The target is steroid delta-isomerase from Gammaproteobacteria, an enzyme that shifts a double bond within steroids. Its site combines a partly hydrophobic helix with neighboring loops and strands, and the binder is an antibody Fv.

Target sequence: MTDAAHMKQVVENYIKAISTENLDMIREIYADNGTVEDPVGTPQHEGIDAILKFYGAIKGLGVKLELTGAVRCAGNAAAFPFKAKIGPTTMEVIDVFEFNEAGKVTSMRAYWGAENRY

Starting Fv: VH: QVQLQQSGPRLVRPSQTLSLTCAISGDSINKNYTVLSWIRQSPSRGLEWLGRTLYIYEWINDYAVSVKSRITVNPDTSRNQFTLQLNSVTPEDTALYYCARLDLIGDDPDGKKKYYWGQGTLVTVSS VL: QSALTQPASVSGSPGQSITISCTGTSSNIGAGDYVNWYQQHPDKAPKVLLYEVSKRASGVSSRFSGSKSGNTASLTISGLQAEDQADYHCSSRGSGNYLVFGGGTKLTVL

Co-folded model of the target and the binder:
């Protein structure tokens, strides 16, 4: 059973990990068999090796994340709204994490598109 | 394989706009996680990154603090090229200008990131 | 002036090992930012030797290796050869900039 306090803490850790480009923190967040779909509708990054390759590729771009609303938790999932700033561009995104019994993220799906850029 | 070919004027007068083009062959520029940069080199300043455009399903620009008020990097997917525009140039903008491409997510068999550079264009800013 | 500090020149004899340093700050290299190394022969574009601190680009000899400790990244060239005579640059993230370069190091092989 994954409680809301844990899921909220993982989301906060994720925001910090991306904003500080800390791949070790990312490694601790995901289950070994996790997936990342970013954005939804594009090919998934499957397994921890592919996930770290993805986050490693964006390391150095100076991506900063900021929560823009509360983390919403239900069941074994957390959904949260944030802004991603990359240089002068801002992207409004909603991520959904799903967790396993160990409290690791098994699925991340990111919702954003062209109309969310400003 | 992937090649970057630069073109543009070699002499620009002060206060004018410097415009350079980098044409890419061998792969598309609108490939996800592609970084297209302009870098210049001078004896007094060495290598300077000027700006880049980044393709992540959309083009995302970022510019060096020193030139951000004067620079634009524009991709042109129909011609598979990208341009540098640097406004209001002065003699301090005299340099050897390079375009560069970095594929952040390598899909080649060796799994390595791929870096490509243009041949360089020496631009002199003078009367 | 460069945001990353490199020695202006280094020299060595064929067969020796040499090390070129690239010193940044606790906010870039010291914070774990990636460091790249470039080799540049006269009248040529720079060529990436190492990326992500220590990963060799395709076709780069294992004589080139990279490391990082604290705020300083290091390029080591073992078994120095005449063809290694070139300028060497490092890069990392700068204050407000996606990318900054060191001032460059001229390697002379004697």
């Amino acid at each position: 059973m994954t409680d809301a306090a844990h899921m909220k803490q993982v989301v906060e850790n994720y925001i910090k990990a991306i904003s500080t480009e800390n791949l070790d923190m990312i490694r601790e967040i995901y289950a070994d068999n996790g997936t990342v779909e970013d954005p939804v509708g594009t090919p998934q990054h499957e397994g921890i090796d592919a996930i770290l390759k993805f986050y490693g590729a964006i390391k150095g771009l100076g991506v900063k994340l900021e929560l823009t609303g509360a983390v919403r938790c239900a069941g074994n999932a957390a959904a949260f709204p944030f802004k991603a700033k990359i240089g002068p561009t801002t992207m409004e995104v909603i991520d959904v994490f799903e967790f396993n019994e160990a409290g690791k993220v098994t699925s991340m799906r990111a919702y954003w598109g062209a109309e969310n850029r400003y | 394989q992937v090649q970057l070919q630069q073109s543009g004027p070699r002499l620009v007068r002060p206060s004018q706009t410097l415009s350079l083009t980098c044409a890419i062959s061998g792969d598309s520029i609108n490939k996800n996680y592609t970084v297209l940069s302009w870098i210049r080199q001078s004896p007094s300043r060495g290598l300077e990154w000027l700006g880049r455009t980044l393709y992540i399903y959309e083009w995302i620009n970022d510019y060096a603090v020193s030139v951000k008020s004067r620079i634009t990097v524009n991709p042109d997917t129909s011609r598979n090229q990208f341009t540098l525009q640097l406004n209001s140039v002065t003699p301090e903008d005299t340099a050897l200008y390079y375009c560069a491409r970095l594929d952040l997510i390598g899909d080649d068999p060796d799994g390595k990131k791929k870096y490509y550079w243009g041949q360089g264009t020496l631009v002199t800013v003078s009367s | 002036q460069s945001a990353l500090t490199q020695p202006a020149s280094v020299s060595g004899s064929p067969g020796q090992s040499i090390t070129i340093s690239c010193t940044g700050t606790s906010s870039n290299i010291g914070a774990g930012d990636y460091v790249n190394w470039y080799q540049q022969h006269p009248d040529k574009a720079p060529k990436v030797l190492l990326y992500e601190v220590s990963k060799r680009a395709s076709g780069v000899s294992s004589r080139f290796s990279g490391s990082k400790s604290g705020n300083t990244a290091s390029l080591t060239i073992s078994g120095l050869q005449a063809e290694d005579q070139a300028d060497y640059h490092c890069s990392s993230r700068g204050s407000g900039n996606y990318l900054v370069f060191g001032g460059g190091t001229k390697l002379t092989v004697l």

Binder residues carry H: for the heavy chain or L: for the light chain, and target residues have no prefix. Numbering is sequential along each chain. Every structure and outcome here is computed, and none comes from an experiment.

Each variant is compared with the parent, the best design so far, and its change is carried forward only if it improves the prediction.

## H:I56Y

What happens when tyrosine replaces isoleucine in CDR-H2? H:I56Y is a poorer predicted binder. The tyrosine keeps the contact with W112 and adds a hydrogen bond to the D38 backbone. However, neighboring H:Y57 loses W112, and H:G106 loses its backbone hydrogen bond to K53, which H:I105 now touches. These losses may outweigh the gains.

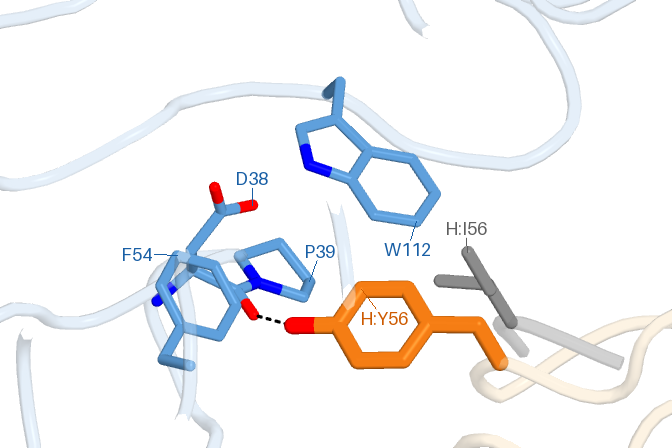
H:I56Y, with the old side chain gray, the new one orange, and target residues D38, P39, F54 and W112 blue. The close-ups each come from a single predicted structure, whose polar contacts are dashed; only those that persist from model to model count as bonds in the text.

## H:Y33R

Can arginine stand in for tyrosine in CDR-H1? H:Y33R comes out far behind in the prediction. The parent's ring rests against F54 and I58 on the target helix. The variant cannot be placed reliably, so its contacts are unknown, but a charged group plausibly suits this hydrophobic patch poorly.

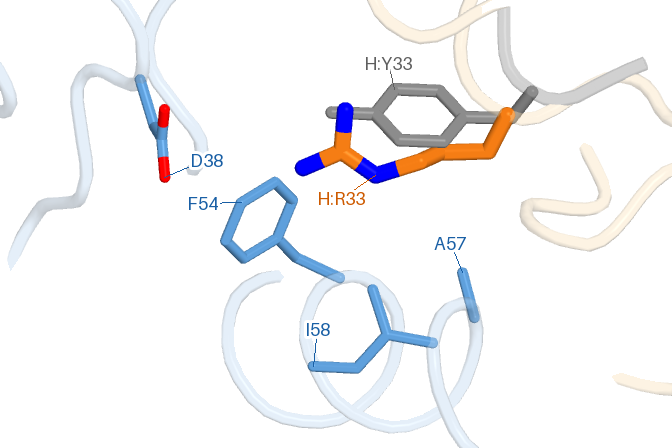
H:Y33R with target residues D38, F54, A57 and I58.

## L:R93Q

What does removing a positive charge from CDR-L3 do? L:R93Q leaves predicted binding about the same. Glutamine keeps arginine's hydrogen bond to the G60 backbone but loses the salt bridge with E21, while L:Y34 picks up G60. The salt bridge seems dispensable.

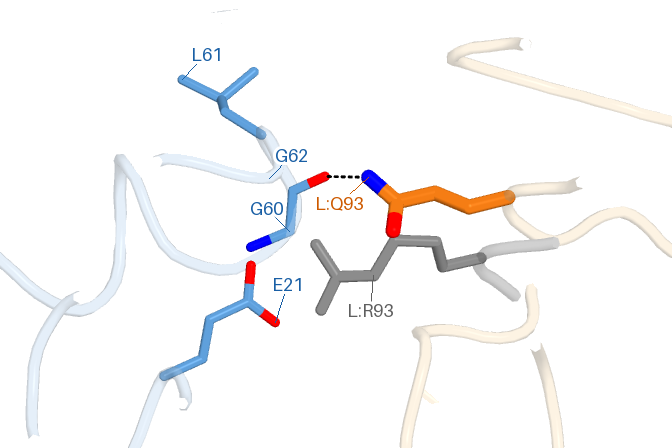
L:R93Q beside target residues E21, G60, L61 and G62.

## H:Y33A

How does a small, uncharged side chain fare in place of H:Y33? By the model, H:Y33A is far less likely to bind. Alanine loses F54 and I58 and only grazes A57, and the hydrogen bond from H:G106 to K53 also goes. Since no charge is introduced, losing the ring appears costly in itself.

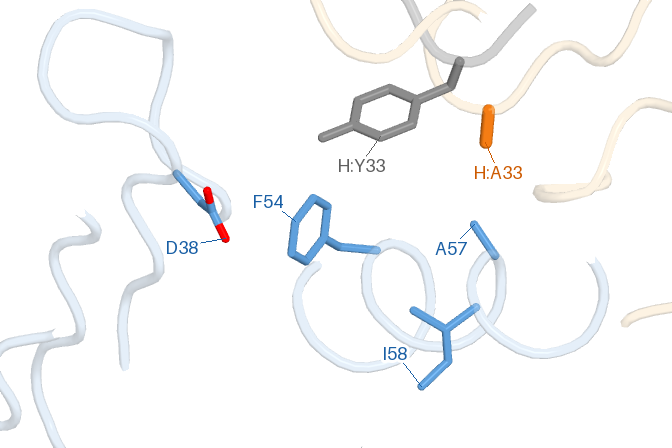
H:Y33A with target residues D38, F54, A57 and I58.

## L:R93S

What if L:R93 shrinks to serine? L:R93S comes out roughly level with the parent in the prediction. Serine makes no lasting contact, giving up both E21 and the G60 backbone, while H:I105 gains K53. Neither of arginine's polar contacts seems to add much, perhaps because water can satisfy the same groups.

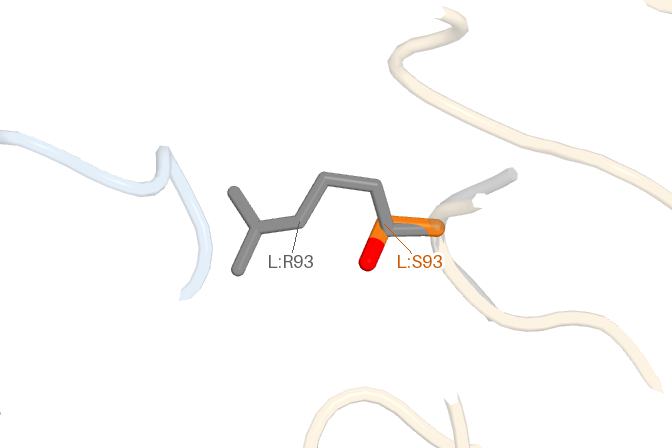
L:R93S, with the old binder laid onto the new pose.

## H:W59Q

Does trading a CDR-H2 tryptophan for glutamine matter? H:W59Q is expected to make little difference. Tryptophan only brushes R117, whereas glutamine hydrogen-bonds to it through the backbone. Elsewhere, H:K113 bonds to the G56 backbone and L:D33 pairs with K59, which L:Y34 releases. The contacts do not explain why these additions bring no benefit.

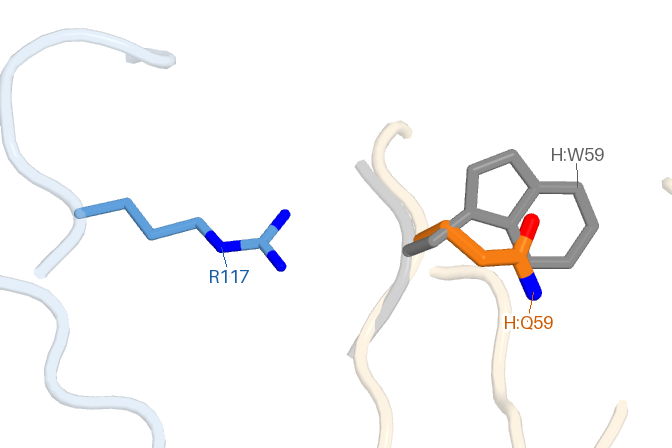
H:W59Q next to target residue R117.

## H:L104V

How does a shorter hydrophobic side chain do in CDR-H3? H:L104V is predicted to bind more weakly. Leucine spans A57 on the helix and L61 in the following loop, while valine reaches only A57. The lost reach probably accounts for the drop, despite a new contact between L:Y34 and G60.

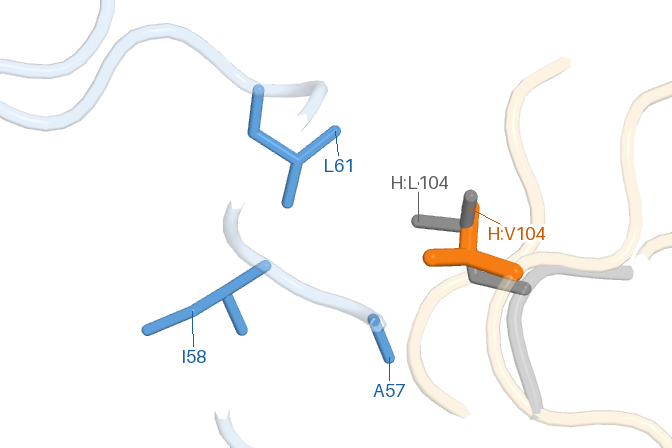
H:L104V with target residues A57, I58 and L61.

## H:G106T

What follows from giving a CDR-H3 glycine a side chain? H:G106T is a better predicted binder and becomes the parent. Threonine makes the same backbone hydrogen bond to K53, so the differences lie elsewhere. H:K113 bonds to the G56 backbone, L:D33 exchanges a like-charge approach to E21 for a salt bridge with K59, and L:Y34 leaves K59 and hydrogen-bonds to E21. L:R93 loses its salt bridge.

Threonine may help by restricting the loop's flexibility. Several of the same contacts appear with H:W59Q without benefit, so they are an incomplete explanation.

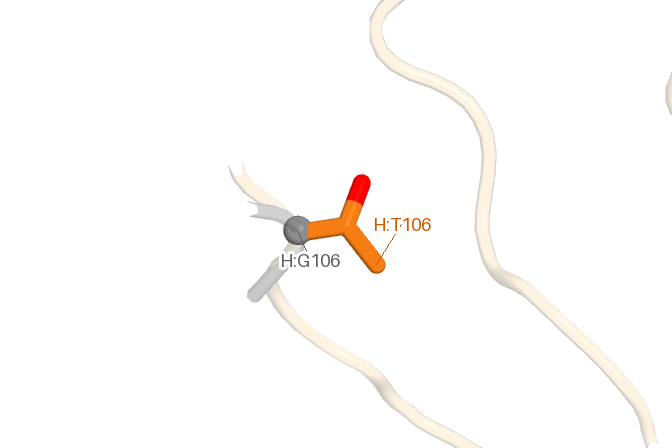
A close view of H:G106T.

## H:E58I

Can hydrophobic contact substitute for a salt bridge in CDR-H2? H:E58I is about as likely to bind as the parent, by the model, and is not kept. Glutamate lies against A114 and R117 and pairs with the latter's charge. Isoleucine touches M91, W112 and A114, which may amount to an even trade.

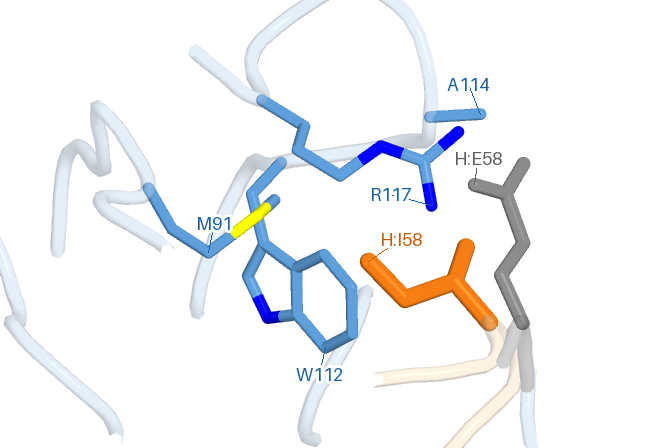
H:E58I among target residues M91, W112, A114 and R117.

## H:Y33V

Would a branched hydrophobic residue serve in place of H:Y33? H:Y33V is a far poorer predicted binder. Valine merely skims A57 and L61, without tyrosine's contacts to F54 and I58. Taken with arginine and alanine, this suggests that the patch needs the size and flat surface of a ring.

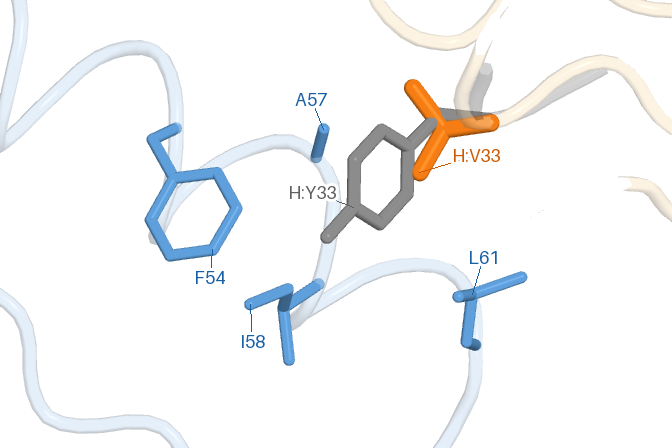
H:Y33V with target residues F54, A57, I58 and L61.

## L:Y98L

What about leucine for the tyrosine in CDR-L3? L:Y98L is expected to hurt binding greatly. Tyrosine leans on L61, whereas leucine finds no stable contact with the target. With no other contacts shifting, the ring's reach is the likeliest reason.

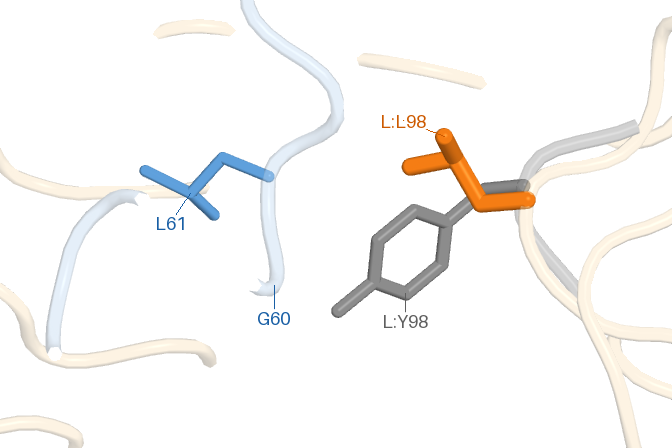
L:Y98L near target residues G60 and L61.

## H:L104Y

How does the interface take a larger residue at H:L104? H:L104Y comes out behind in the prediction. Tyrosine keeps A57 and L61 and adds G60, and H:Y33 and L:R93 gain contacts too. Yet L:Y98 loses L61, and H:T106 loses its hydrogen bond to K53. The extra bulk may displace more useful interactions than it creates.

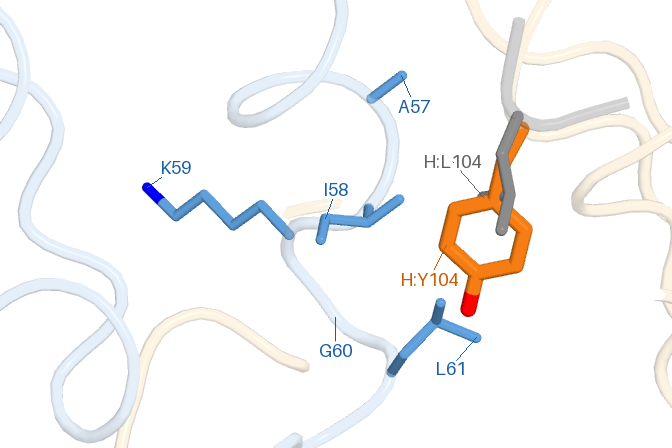
H:L104Y with target residues A57, I58, K59, G60 and L61.

## H:I105Y

And what does tyrosine do one position along CDR-H3? H:I105Y is predicted to bind more tightly, and it joins H:G106T in the parent. Isoleucine touches only A57, while tyrosine also lies against H45, K53 and F54. Elsewhere, H:I60 gains I86. The ring seems to cover available surface along the helix without displacing its neighbors.

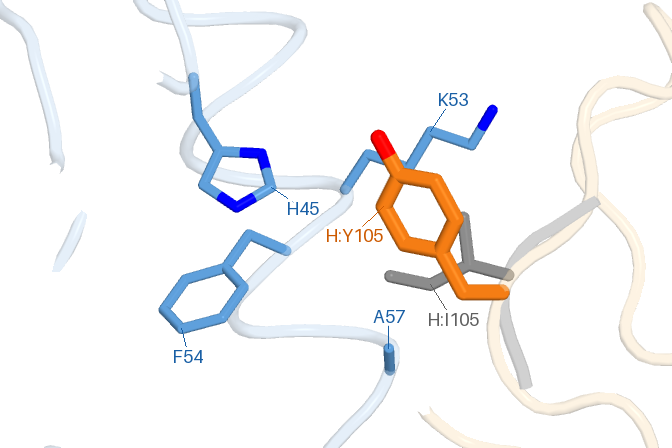
H:I105Y beside target residues H45, K53, F54 and A57.

## H:E58G

What if H:E58 loses its side chain altogether? H:E58G comes out ahead in the prediction and is kept. Glycine gives up A114 and the salt bridge, scarcely touching R117, but the backbones of H:I56 and H:Y57 now hydrogen-bond to that arginine. Glycine's small size or flexibility may let R117 settle against the loop.

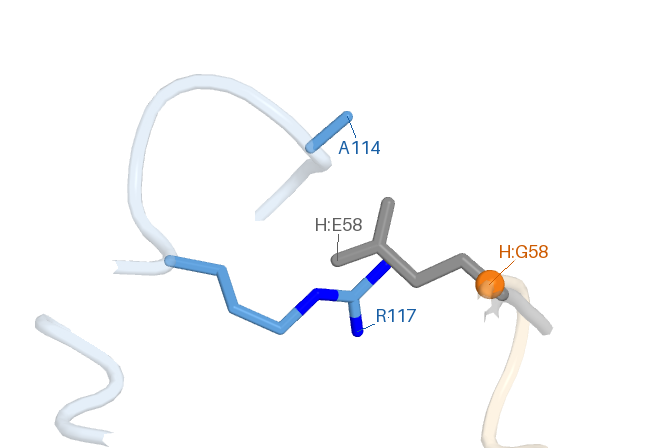
H:E58G with target residues A114 and R117.

## The resulting design

The best design overall combines H:G106T, H:I105Y and H:E58G. It is a far better predicted binder than the start, and its interface is modelled with confidence.

Final Fv: VH: QVQLQQSGPRLVRPSQTLSLTCAISGDSINKNYTVLSWIRQSPSRGLEWLGRTLYIYGWINDYAVSVKSRITVNPDTSRNQFTLQLNSVTPEDTALYYCARLDLYTDDPDGKKKYYWGQGTLVTVSS VL: QSALTQPASVSGSPGQSITISCTGTSSNIGAGDYVNWYQQHPDKAPKVLLYEVSKRASGVSSRFSGSKSGNTASLTISGLQAEDQADYHCSSRGSGNYLVFGGGTKLTVL

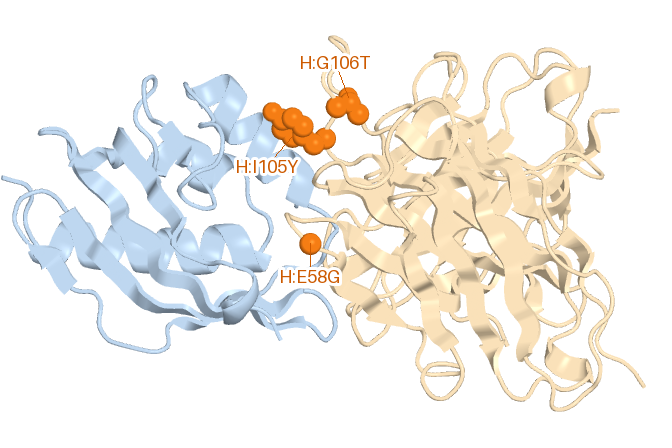
The whole final complex, with the target pale blue, the binder pale orange, and side chains that differ from the start as orange spheres.

## What this target wants

The predictions favor aromatic and hydrophobic side chains along the target's stretch from K53 to L61. Tyrosine is preferred at H:33, against F54 and I58, and at H:105, against H45, K53 and A57. Leucine at H:104 bridges A57 and L61 and does better than either valine or tyrosine. Tyrosine is also strongly preferred to leucine at L:98, although its L61 contact is not evident in the final model.

Around this core, the predictions favor threonine at H:106 and glycine at H:58, where the local hydrogen bonds to K53 and R117 come from the binder's backbone. L:93 and H:59 tolerate the polar replacements tried, and the salt bridges to E21 and R117 appear expendable.

By the model, the changes to avoid are removing the rings at H:33 and L:98, shortening H:104, and placing tyrosine at H:56 or H:104, where new contacts come at the expense of existing ones.